# Reading a nanobody interface on an Hpt domain

A methionine stands out on the helical surface of this target, an Hpt domain protein from Oceanospirillales: the starting nanobody meets it with CDR1, CDR2, CDR3 and its framework. Nobody measured binding here; all structures and outcomes come from computational prediction.

Target sequence: MLNLESLHEMVGNDPDMVKELLGQFIETTQDDMRNLQDAIAAGNTRDVAGLAHRIKGSCFVVGASQLAEFADLLERDGREDNASRFDDLSSKIAAEFQQVLNAIDKLR

Starting nanobody: QVQLVESGGGLVQAGGSLRLSCAASGSISDFLMLGWYRQAPGKQRELVAAIFHGGITVYADSVKGRFTLSRDNAKNTVYLQMNSLKPEDTAVYYCNVRLSRSYWGQGTQVTVSS

This is the structural model for those sequences.
């Protein structure tokens, strides 16, 4: 689910600025998700928590609330040194990110 | 609580440069957005440039290529480098930090003469 209300509050309704922000969100989140897989494979729970925190923050910018919720859970697990849900949560993050990408594509 | 102190404004001729600084008291590590807005007399306040959490950076079209937003985490400070200034850049510039709530500086006047 994508809610642009927060984004418009911050940057107004300028379509070029909205497009730029969404584009950067996509690129940044793809990079963070790639680094997340590396951190999970390395067993680096601190890095998992940090990367999940970054994804969560980016989600608040574009109003991707479901993706932010999964990132929040992963961040908390990482801070607690609890890797038991890393594979499950990262799969949910990837699936929800695809839904967000589809929603962004429909706005174009 | 976060307090923001802006500096670096002033009078400059067209084509000149200024660097605005915004020093924050208190932690801004959990910021959603760090940025600069400006307001000219009789006009609505507009976003000039912002850095969002995760490194996403945006600029108003009117300042792209001329203004650069940056930060120094060790000094807890946000900068706006303004090059190739134009008379239409004349405004009060406000620093804004969004955490759980929004914090604003007092504003710093930038005046660009022709």
């Amino acid at each position: 689910m994508l809610n642009l209300e927060s984004l418009h509050e911050m940057v107004g309704n300028d379509p070029d600025m909205v497009k730029e922000l969404l584009g950067q969100f996509i690129e940044t989140t793809q990079d963070d998700m790639r680094n997340l897989q590396d951190a999970i494979a390395a067993g680096n729970t601190r890095d998992v928590a940090g990367l999940a925190h970054r994804i969560k923050g980016s989600c608040f910018v574009v109003g991707a609330s479901q993706l932010a919720e999964f990132a929040d859970l992963l961040e908390r697990d990482g801070r607690e040194d609890n890797a038991s849900r890393f594979d499950d949560l990262s799969s949910k993050i990837a699936a929800e990110f695809q839904q967000v990408l589809n929603a962004i594509d429909k706005l174009r | 609580q976060v307090q923001l102190v802006e500096s670096g404004g002033g009078l400059v001729q067209a084509g000149g440069s200024l660097r605005l600084s915004c020093a924050a008291s208190g932690s801004i590590s959990d910021f959603l957005m760090l940025g600069w807005y400006r307001q000219a007399p009789g006009k609505q306040r507009e976003l000039v440039a912002a850095i969002f959490h995760g490194g996403i950076t945006v600029y108003a079209d009117s300042v792209k290529g001329r203004f650069t937003l940056s930060r120094d985490n060790a000094k807890n400070t946000v900068y706006l480098q303004m090059n190739s200034l134009k008379p239409e850049d004349t405004a009060v510039y406000y620093c804004n930090v969004r955490l759980s709530r929004s914090y604003w500086g007092q504003g710093t006047q930038v005046t660009v003469s022709s």

Numbering runs sequentially along each chain, without an antibody numbering scheme. Every edit is to the binder, and each trial is made on and compared with the incumbent, the best design so far.

## CDR2 and its neighbours

Trial 1. Would Val58Asn be likely to compromise the binder's hold on the target?

Prediction: Yes, severely. Val58, in CDR2, rests against target Leu21, whereas the asparagine variant cannot be placed with confidence. A polar amide probably makes a poor partner for that leucine. Val58 stays.

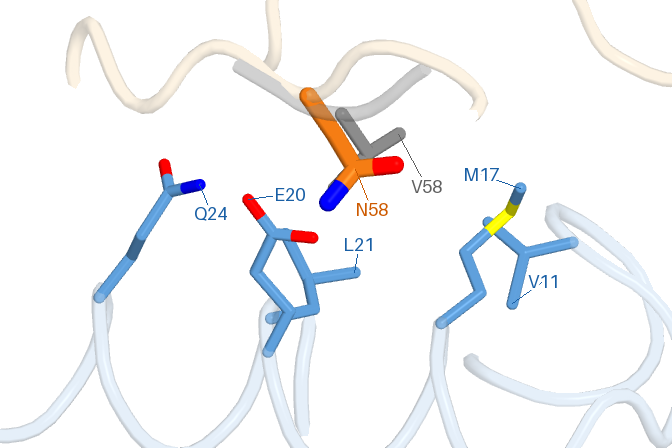
Val58Asn near target Val11, Met17, Glu20 and Leu21, with the old side chain gray, the new one orange and target residues blue. Here and below, any dashes link polar atoms that lie close in one sampled model; the text counts only contacts that most of the models share.

Trial 2. Is the Tyr59Trp variant expected to bind more tightly or more loosely than the incumbent?

Prediction: Neither; it binds about as well. Either ring at this CDR2 position only grazes target Met17, so the extra bulk seems to find nothing to grip. The edit is not kept.

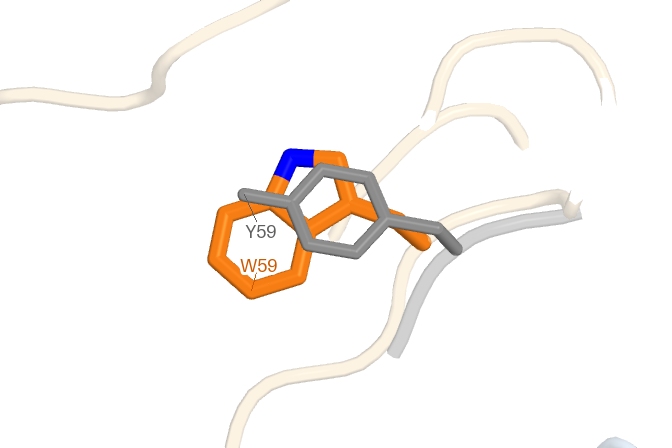
Tyr59Trp, with no target residue close enough to be drawn.

Trial 3. Does Leu32Glu+Phe52Arg do anything to predicted binding?

Prediction: Yes, it greatly weakens it. In the incumbent, Leu32 of CDR1 lies against target Met10 and Phe60, and Phe52 of CDR2 against target Met10, Leu21 and Val61. The variant has no reliable pose. Charges probably suit this greasy surface badly, though either edit could be responsible. Both are dropped.

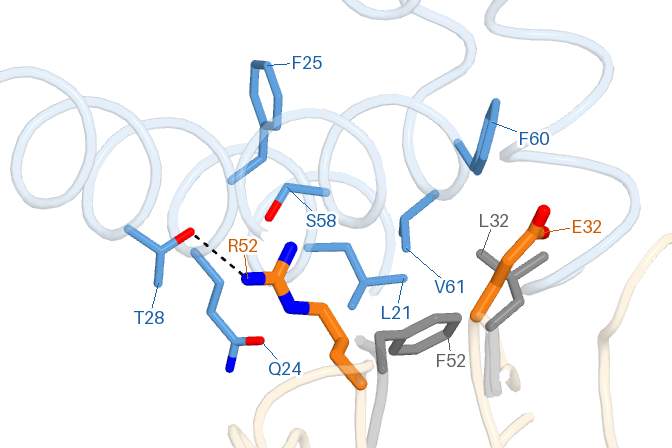
Leu32Glu+Phe52Arg near target Leu21, Phe25, Phe60 and Val61.

Trial 4. How does His53Phe fare against the incumbent?

Prediction: About equally. The binder's His53, in CDR2, touches the target's own His53 and Gly57; phenylalanine touches target Arg54 and Gly57. Binder Gly54 loses its backbone hydrogen bond to target Arg54, while binder Arg98 gains a salt bridge to target Glu9. Gains and losses may cancel, and histidine stays.

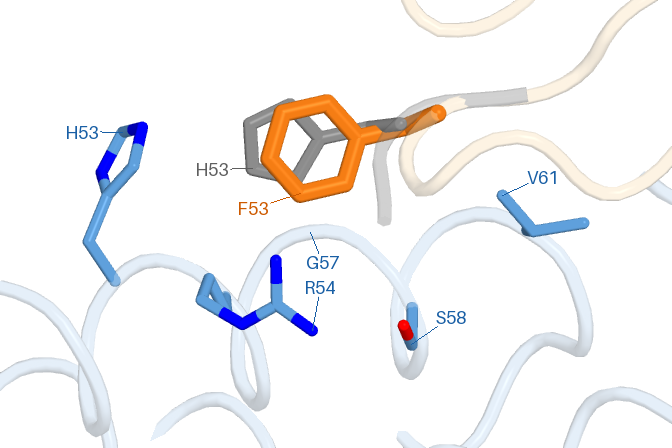
His53Phe beside target His53, Arg54 and Gly57.

Trial 5. Would Phe52Asp be likely to loosen the binder's hold?

Prediction: Yes, drastically, leaving no trustworthy pose. This edit alone replaces the ring lying among target Met10, Leu21 and Val61 with a short, charged group. A carboxylate there would presumably shed water without finding a polar partner. Phe52 stays.

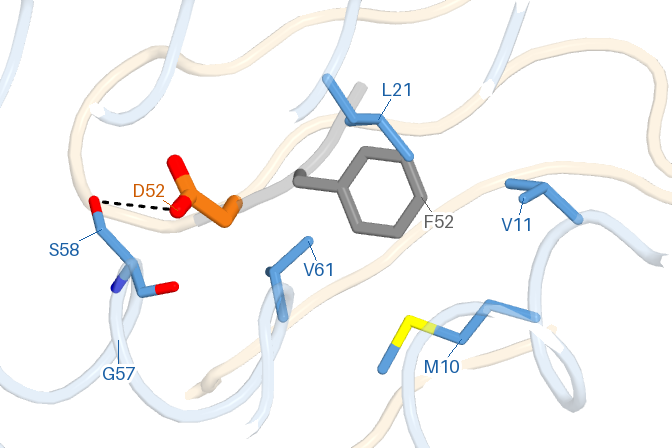
Phe52Asp amid target Met10, Val11, Leu21 and Val61.

Trial 6. Should Ile56Ser bind more tightly or more loosely than the incumbent?

Prediction: More loosely. Ile56, in CDR2, nestles against target Leu21, Gln24 and Phe25, and with serine the docking becomes uncertain. A small hydroxyl side chain probably leaves this largely nonpolar pocket unfilled. The edit is discarded.

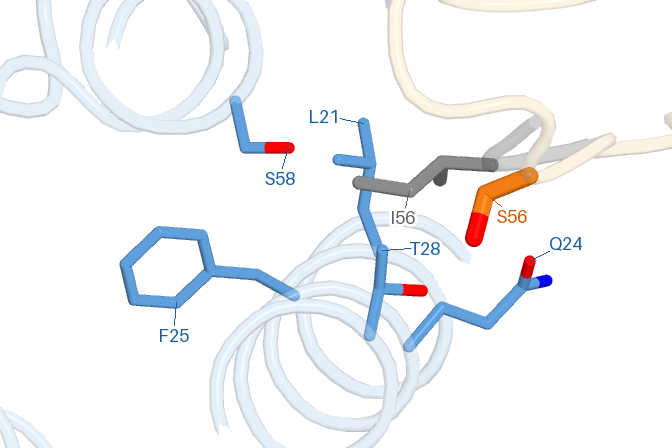
Ile56Ser, laid onto the earlier design's pose, near target Leu21, Gln24 and Phe25.

Trial 7. Does Gly54Ala+Tyr59Ser change predicted binding at all?

Prediction: Yes, it strengthens it. In CDR2, Gly54's backbone hydrogen bond to target Arg54 gives way to light alanine contacts with target Thr28, Arg54 and Ser58. Ser59 skims target Met17 and Glu20, and binder Phe52 now also reaches target Val11. These small shifts do not clearly explain the gain, and neither edit is tested alone. Both pass into the new incumbent.

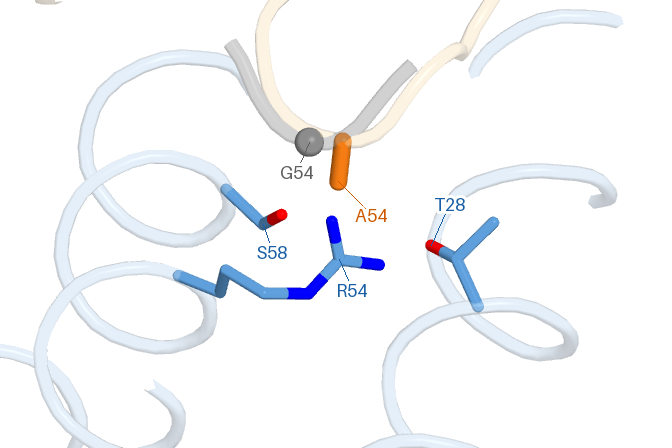
Gly54Ala beside target Thr28, Arg54 and Ser58.

Trial 8. How does Ile56Met compare with the incumbent?

Prediction: It fares better. Methionine keeps isoleucine's contacts with target Leu21, Gln24 and Phe25 and extends to target Ser58 and Val61. A longer, flexible, nonpolar chain apparently fills the pocket more completely. Met56 is carried forward.

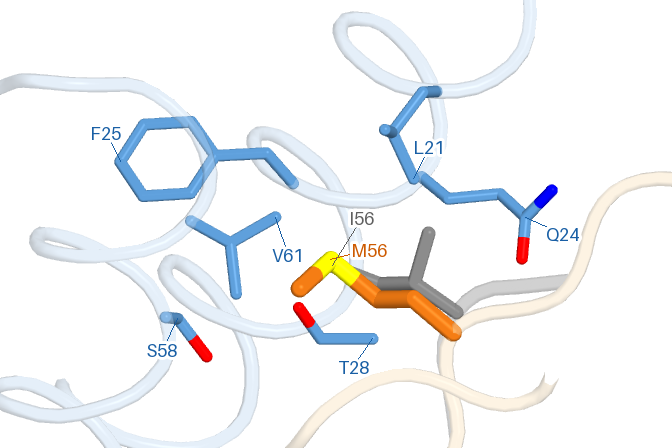
Ile56Met among target Leu21, Gln24, Phe25, Ser58 and Val61.

## The surface around target Met10

Trial 9. Is Leu32Arg+Arg98Pro likely to compromise the hold?

Prediction: Yes, badly. Arg32 retains leucine's contact with target Phe60, touches target Met10 and hydrogen-bonds to target Ser6. In CDR3, Pro98 still meets target Met10 but forfeits arginine's salt bridge to target Glu9. Binder Tyr37 and His53 also lose hydrogen bonds to the target backbone. The lost bridge, the relocated charge or proline's rigidity could each contribute. Neither edit is kept.

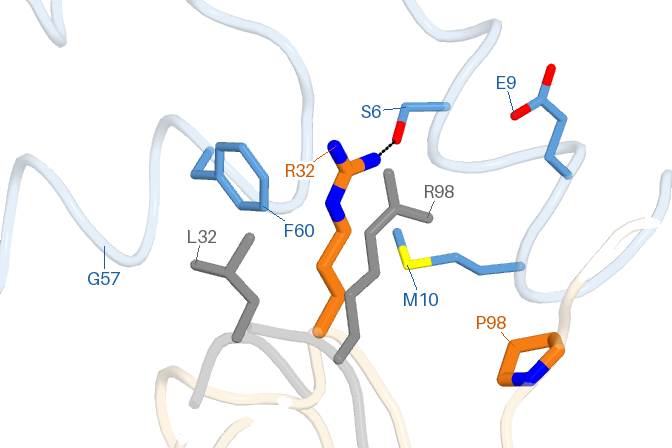
Leu32Arg+Arg98Pro near target Ser6, Glu9, Met10 and Phe60.

Trial 10. Is Met33Arg expected to bind more tightly or more loosely?

Prediction: More tightly than the incumbent. Met33, in CDR1, simply leans on target Met10. Arginine preserves that contact and hydrogen-bonds to the backbone of target Glu9 and Met10, probably by offering its donors to carbonyl oxygens. Binder Tyr37 and His53 each give up a hydrogen bond to the target backbone, while binder Val58 gains target Val11 and Glu20. Arg33 joins the incumbent.

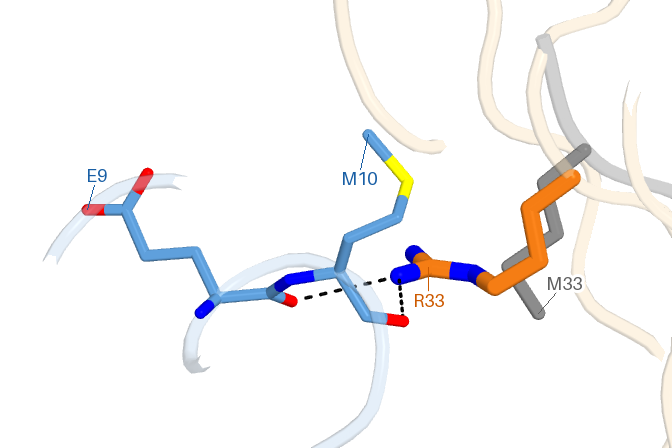
Met33Arg beside target Glu9 and Met10.

## The CDR2 strand and its pocket

Trial 11. Does Thr57Tyr do anything to predicted binding?

Prediction: Not really; it is neutral. Both residues hydrogen-bond to target Gln24 through their own backbone, which probably makes the side chain at this CDR2 position unimportant. Thr57 stays.

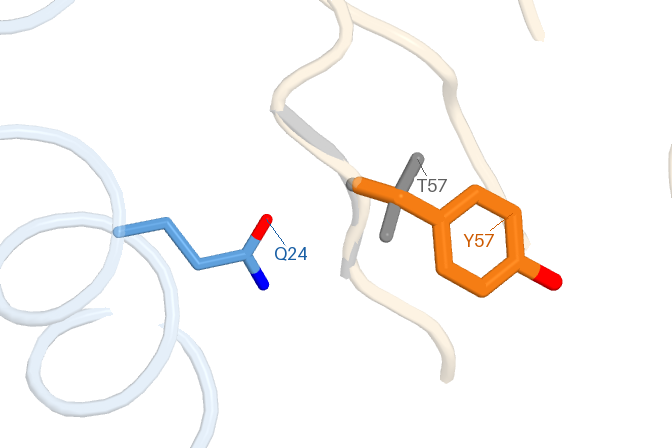
Thr57Tyr next to target Gln24.

Trial 12. How does the Phe52Leu variant fare?

Prediction: About as well as the incumbent. Phe52 touches target Met10, Val11, Leu21 and Val61, whereas leucine keeps only Val61. So much lost contact makes the tie hard to explain, although leucine is still hydrophobic and a new hydrogen bond from binder Asp30 to target His53 may compensate. Phe52 is retained.

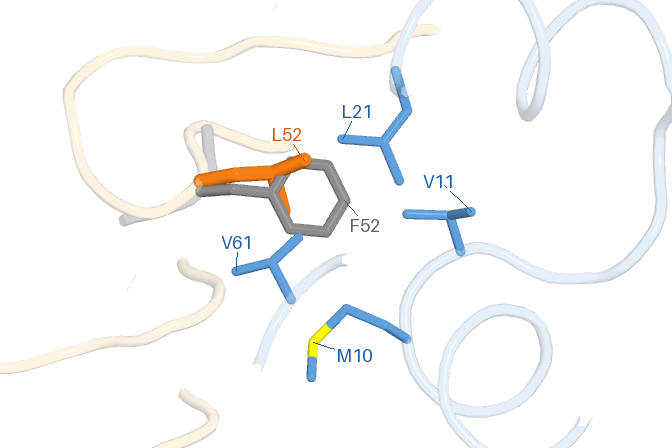
Phe52Leu with target Met10, Val11, Leu21 and Val61.

Trial 13. Would Met56Arg be likely to weaken the hold?

Prediction: Yes, sharply. Arginine keeps most of methionine's contacts and adds hydrogen bonds to target Thr28 and Ser58, but loses target Val61. Those bonds probably cannot repay the cost of burying a charge beside target Leu21 and Phe25. Met56 stays.

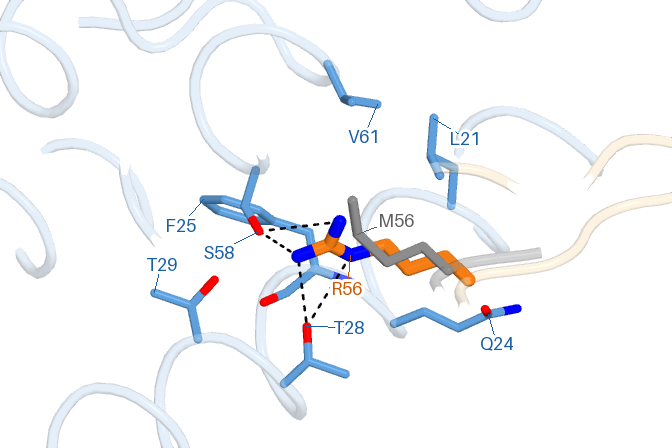
Met56Arg among target Leu21, Phe25, Thr28, Ser58 and Val61.

Trial 14. Should Phe52Ile+Ala54Ser bind more tightly or more loosely?

Prediction: Far more loosely. Ile52 holds target Leu21 and Val61 but lets go of target Met10 and Val11. Ser54 gains a hydrogen bond to target Ser58, while binder Met56 slips off target Val61. Since leucine is tolerated at 52, a smaller side chain is not explanation enough; isoleucine's branching or the new hydroxyl may disturb the fit. Both edits are dropped.

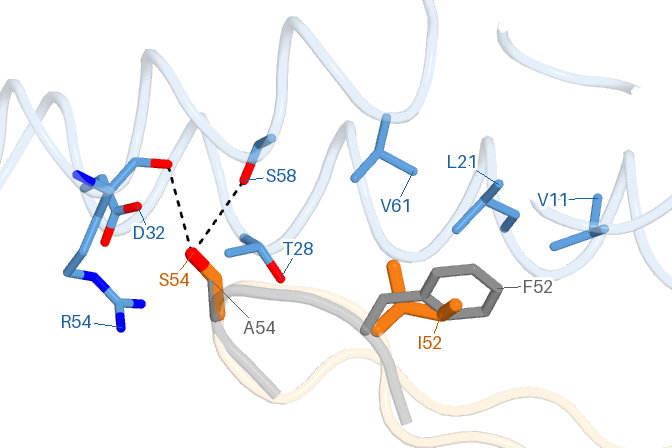
Phe52Ile+Ala54Ser near target Val11, Leu21, Ser58 and Val61.

## Where CDR1 and CDR2 meet the helices

Trial 15. Does Arg33Ile affect predicted binding at all?

Prediction: Yes, it weakens it greatly. Isoleucine still touches target Met10 but cannot make arginine's hydrogen bonds to the backbone of target Glu9 and Met10. Binder Leu32 loses target Met10 and Val61, and binder Tyr37 regains its hydrogen bond without rescuing the design. As with methionine, nonpolar contact alone seems to offer less here. Arg33 stays.

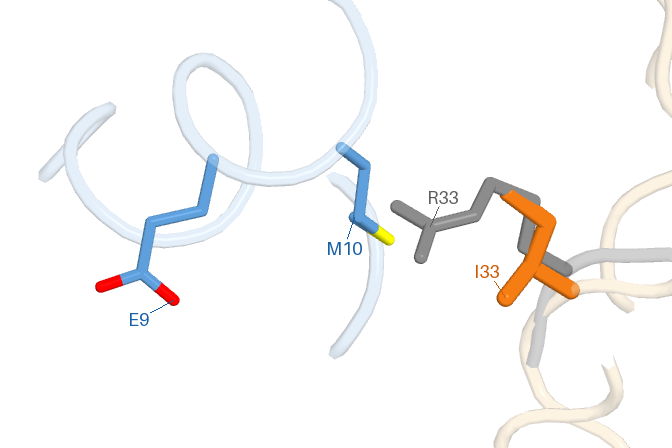
Arg33Ile beside target Glu9 and Met10.

Trial 16. How does Leu32Ser+Met56Tyr fare against the incumbent?

Prediction: It fares worse. Ser32 keeps target Met10 but abandons target Phe60 and Val61. Tyr56 preserves methionine's contacts and hydrogen-bonds to target Thr28 and Ser58, while binder His53 loses its grip on target Arg54. Lost CDR1 packing is a plausible cause, but so is crowding by the ring. The incumbent is unchanged.

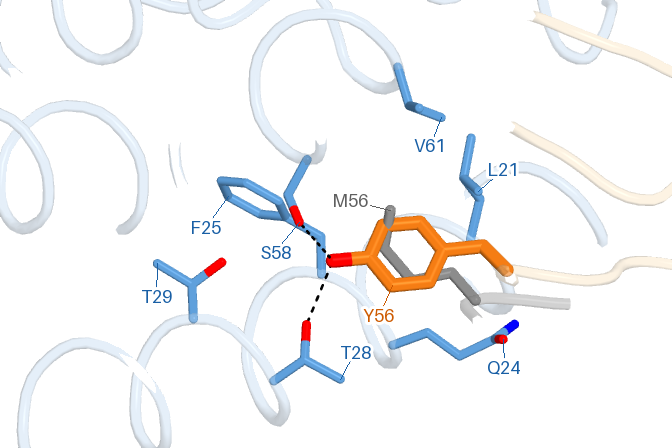
Met56Tyr among target Leu21, Gln24, Phe25, Thr28 and Ser58.

Trial 17. Is Thr57His+Ser59His likely to compromise the hold?

Prediction: Unlikely; the hold probably stays the same. His57 keeps the backbone hydrogen bond to target Gln24 and adds a side-chain bond to it. His59, like serine, just brushes target Met17 and Glu20. Both side chains appear peripheral, and neither edit is adopted.

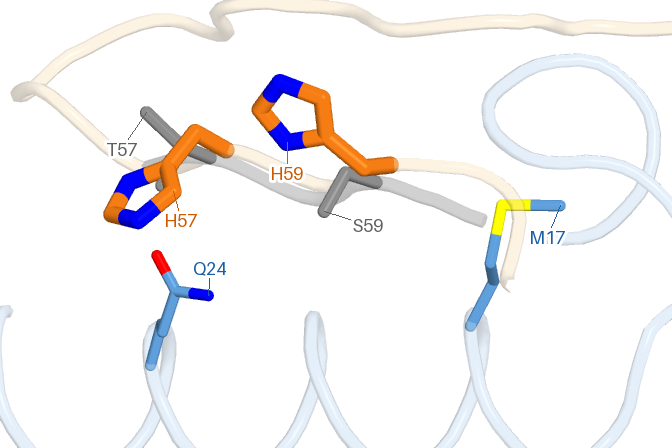
Thr57His+Ser59His near target Met17 and Gln24.

Trial 18. Is Phe52Gln+Ala54Val expected to bind more tightly or more loosely?

Prediction: Much more loosely. Gln52 retains target Met10 and Val61 but loses target Val11 and Leu21. Val54 presses on target Arg54 and Gly57, where alanine sat lightly, and binder Arg33 loses its bond to the target Glu9 backbone. Polarity at 52, bulk at 54 or both may unseat the loops. The pair is discarded.

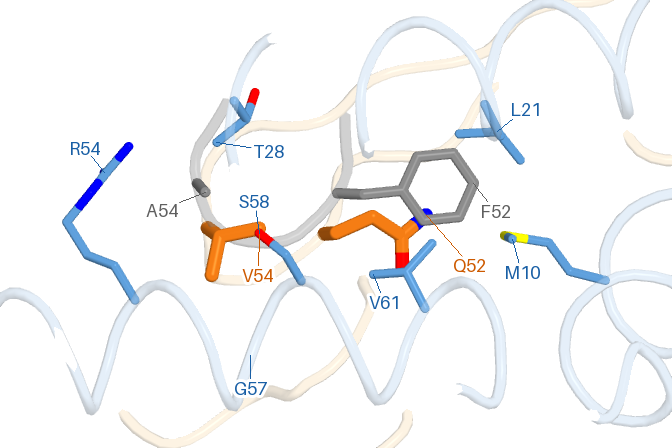
Phe52Gln+Ala54Val near target Met10, Leu21, Arg54, Gly57 and Val61.

Trial 19. Does Leu32Val+Gly55Val do anything to predicted binding?

Prediction: Yes, it weakens it severely. The shorter Val32 keeps target Met10 and Phe60 but misses target Val61. Val55, in CDR2, only grazes target Gln24 and Thr28, and binder Val58 loses target Met17. These modest changes hardly explain the drop; the loop may need glycine's backbone freedom, though that is not tested alone. Neither edit is kept.

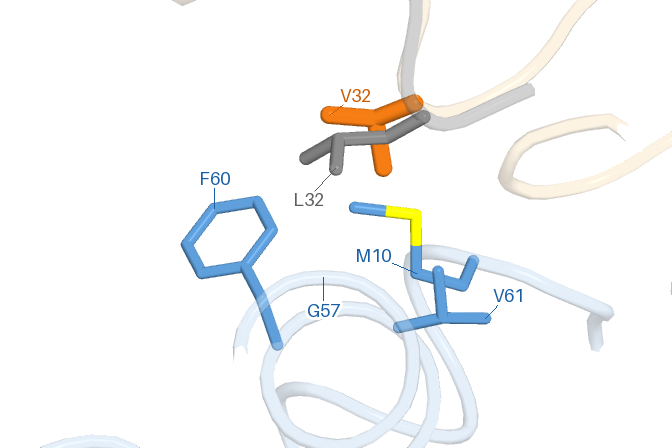
Leu32Val beside target Met10, Phe60 and Val61.

## The whole interface

The best design comes from trial 10 and carries Met33Arg+Gly54Ala+Ile56Met+Tyr59Ser. It is predicted to bind far better than the start, with a confidently modelled interface.

Final nanobody: QVQLVESGGGLVQAGGSLRLSCAASGSISDFLRLGWYRQAPGKQRELVAAIFHAGMTVSADSVKGRFTLSRDNAKNTVYLQMNSLKPEDTAVYYCNVRLSRSYWGQGTQVTVSS

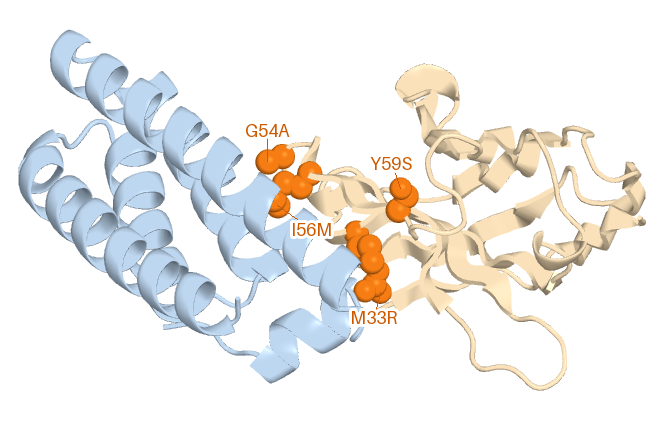
The final complex, with the target pale blue, the binder pale orange and side chains that differ from the start as orange spheres.

The predictions favor a nonpolar core covering target Met10, Val11, Leu21, Phe25, Phe60 and Val61. On the binder, that means phenylalanine or leucine at 52, methionine at 56, valine at 58 and probably leucine at 32, a position only ever changed alongside another. At the edge they favor Arg33, which both leans on target Met10 and bonds to the target backbone.

Binder positions 57 and 59 accept varied side chains, and 53 takes histidine or phenylalanine. Ala54, Gly55 and Arg98 are sensible to keep, although the evidence comes from paired edits. The predictions argue against charged or small polar residues in the core, even when they bring new hydrogen bonds, and against trading Arg33 for a purely nonpolar side chain.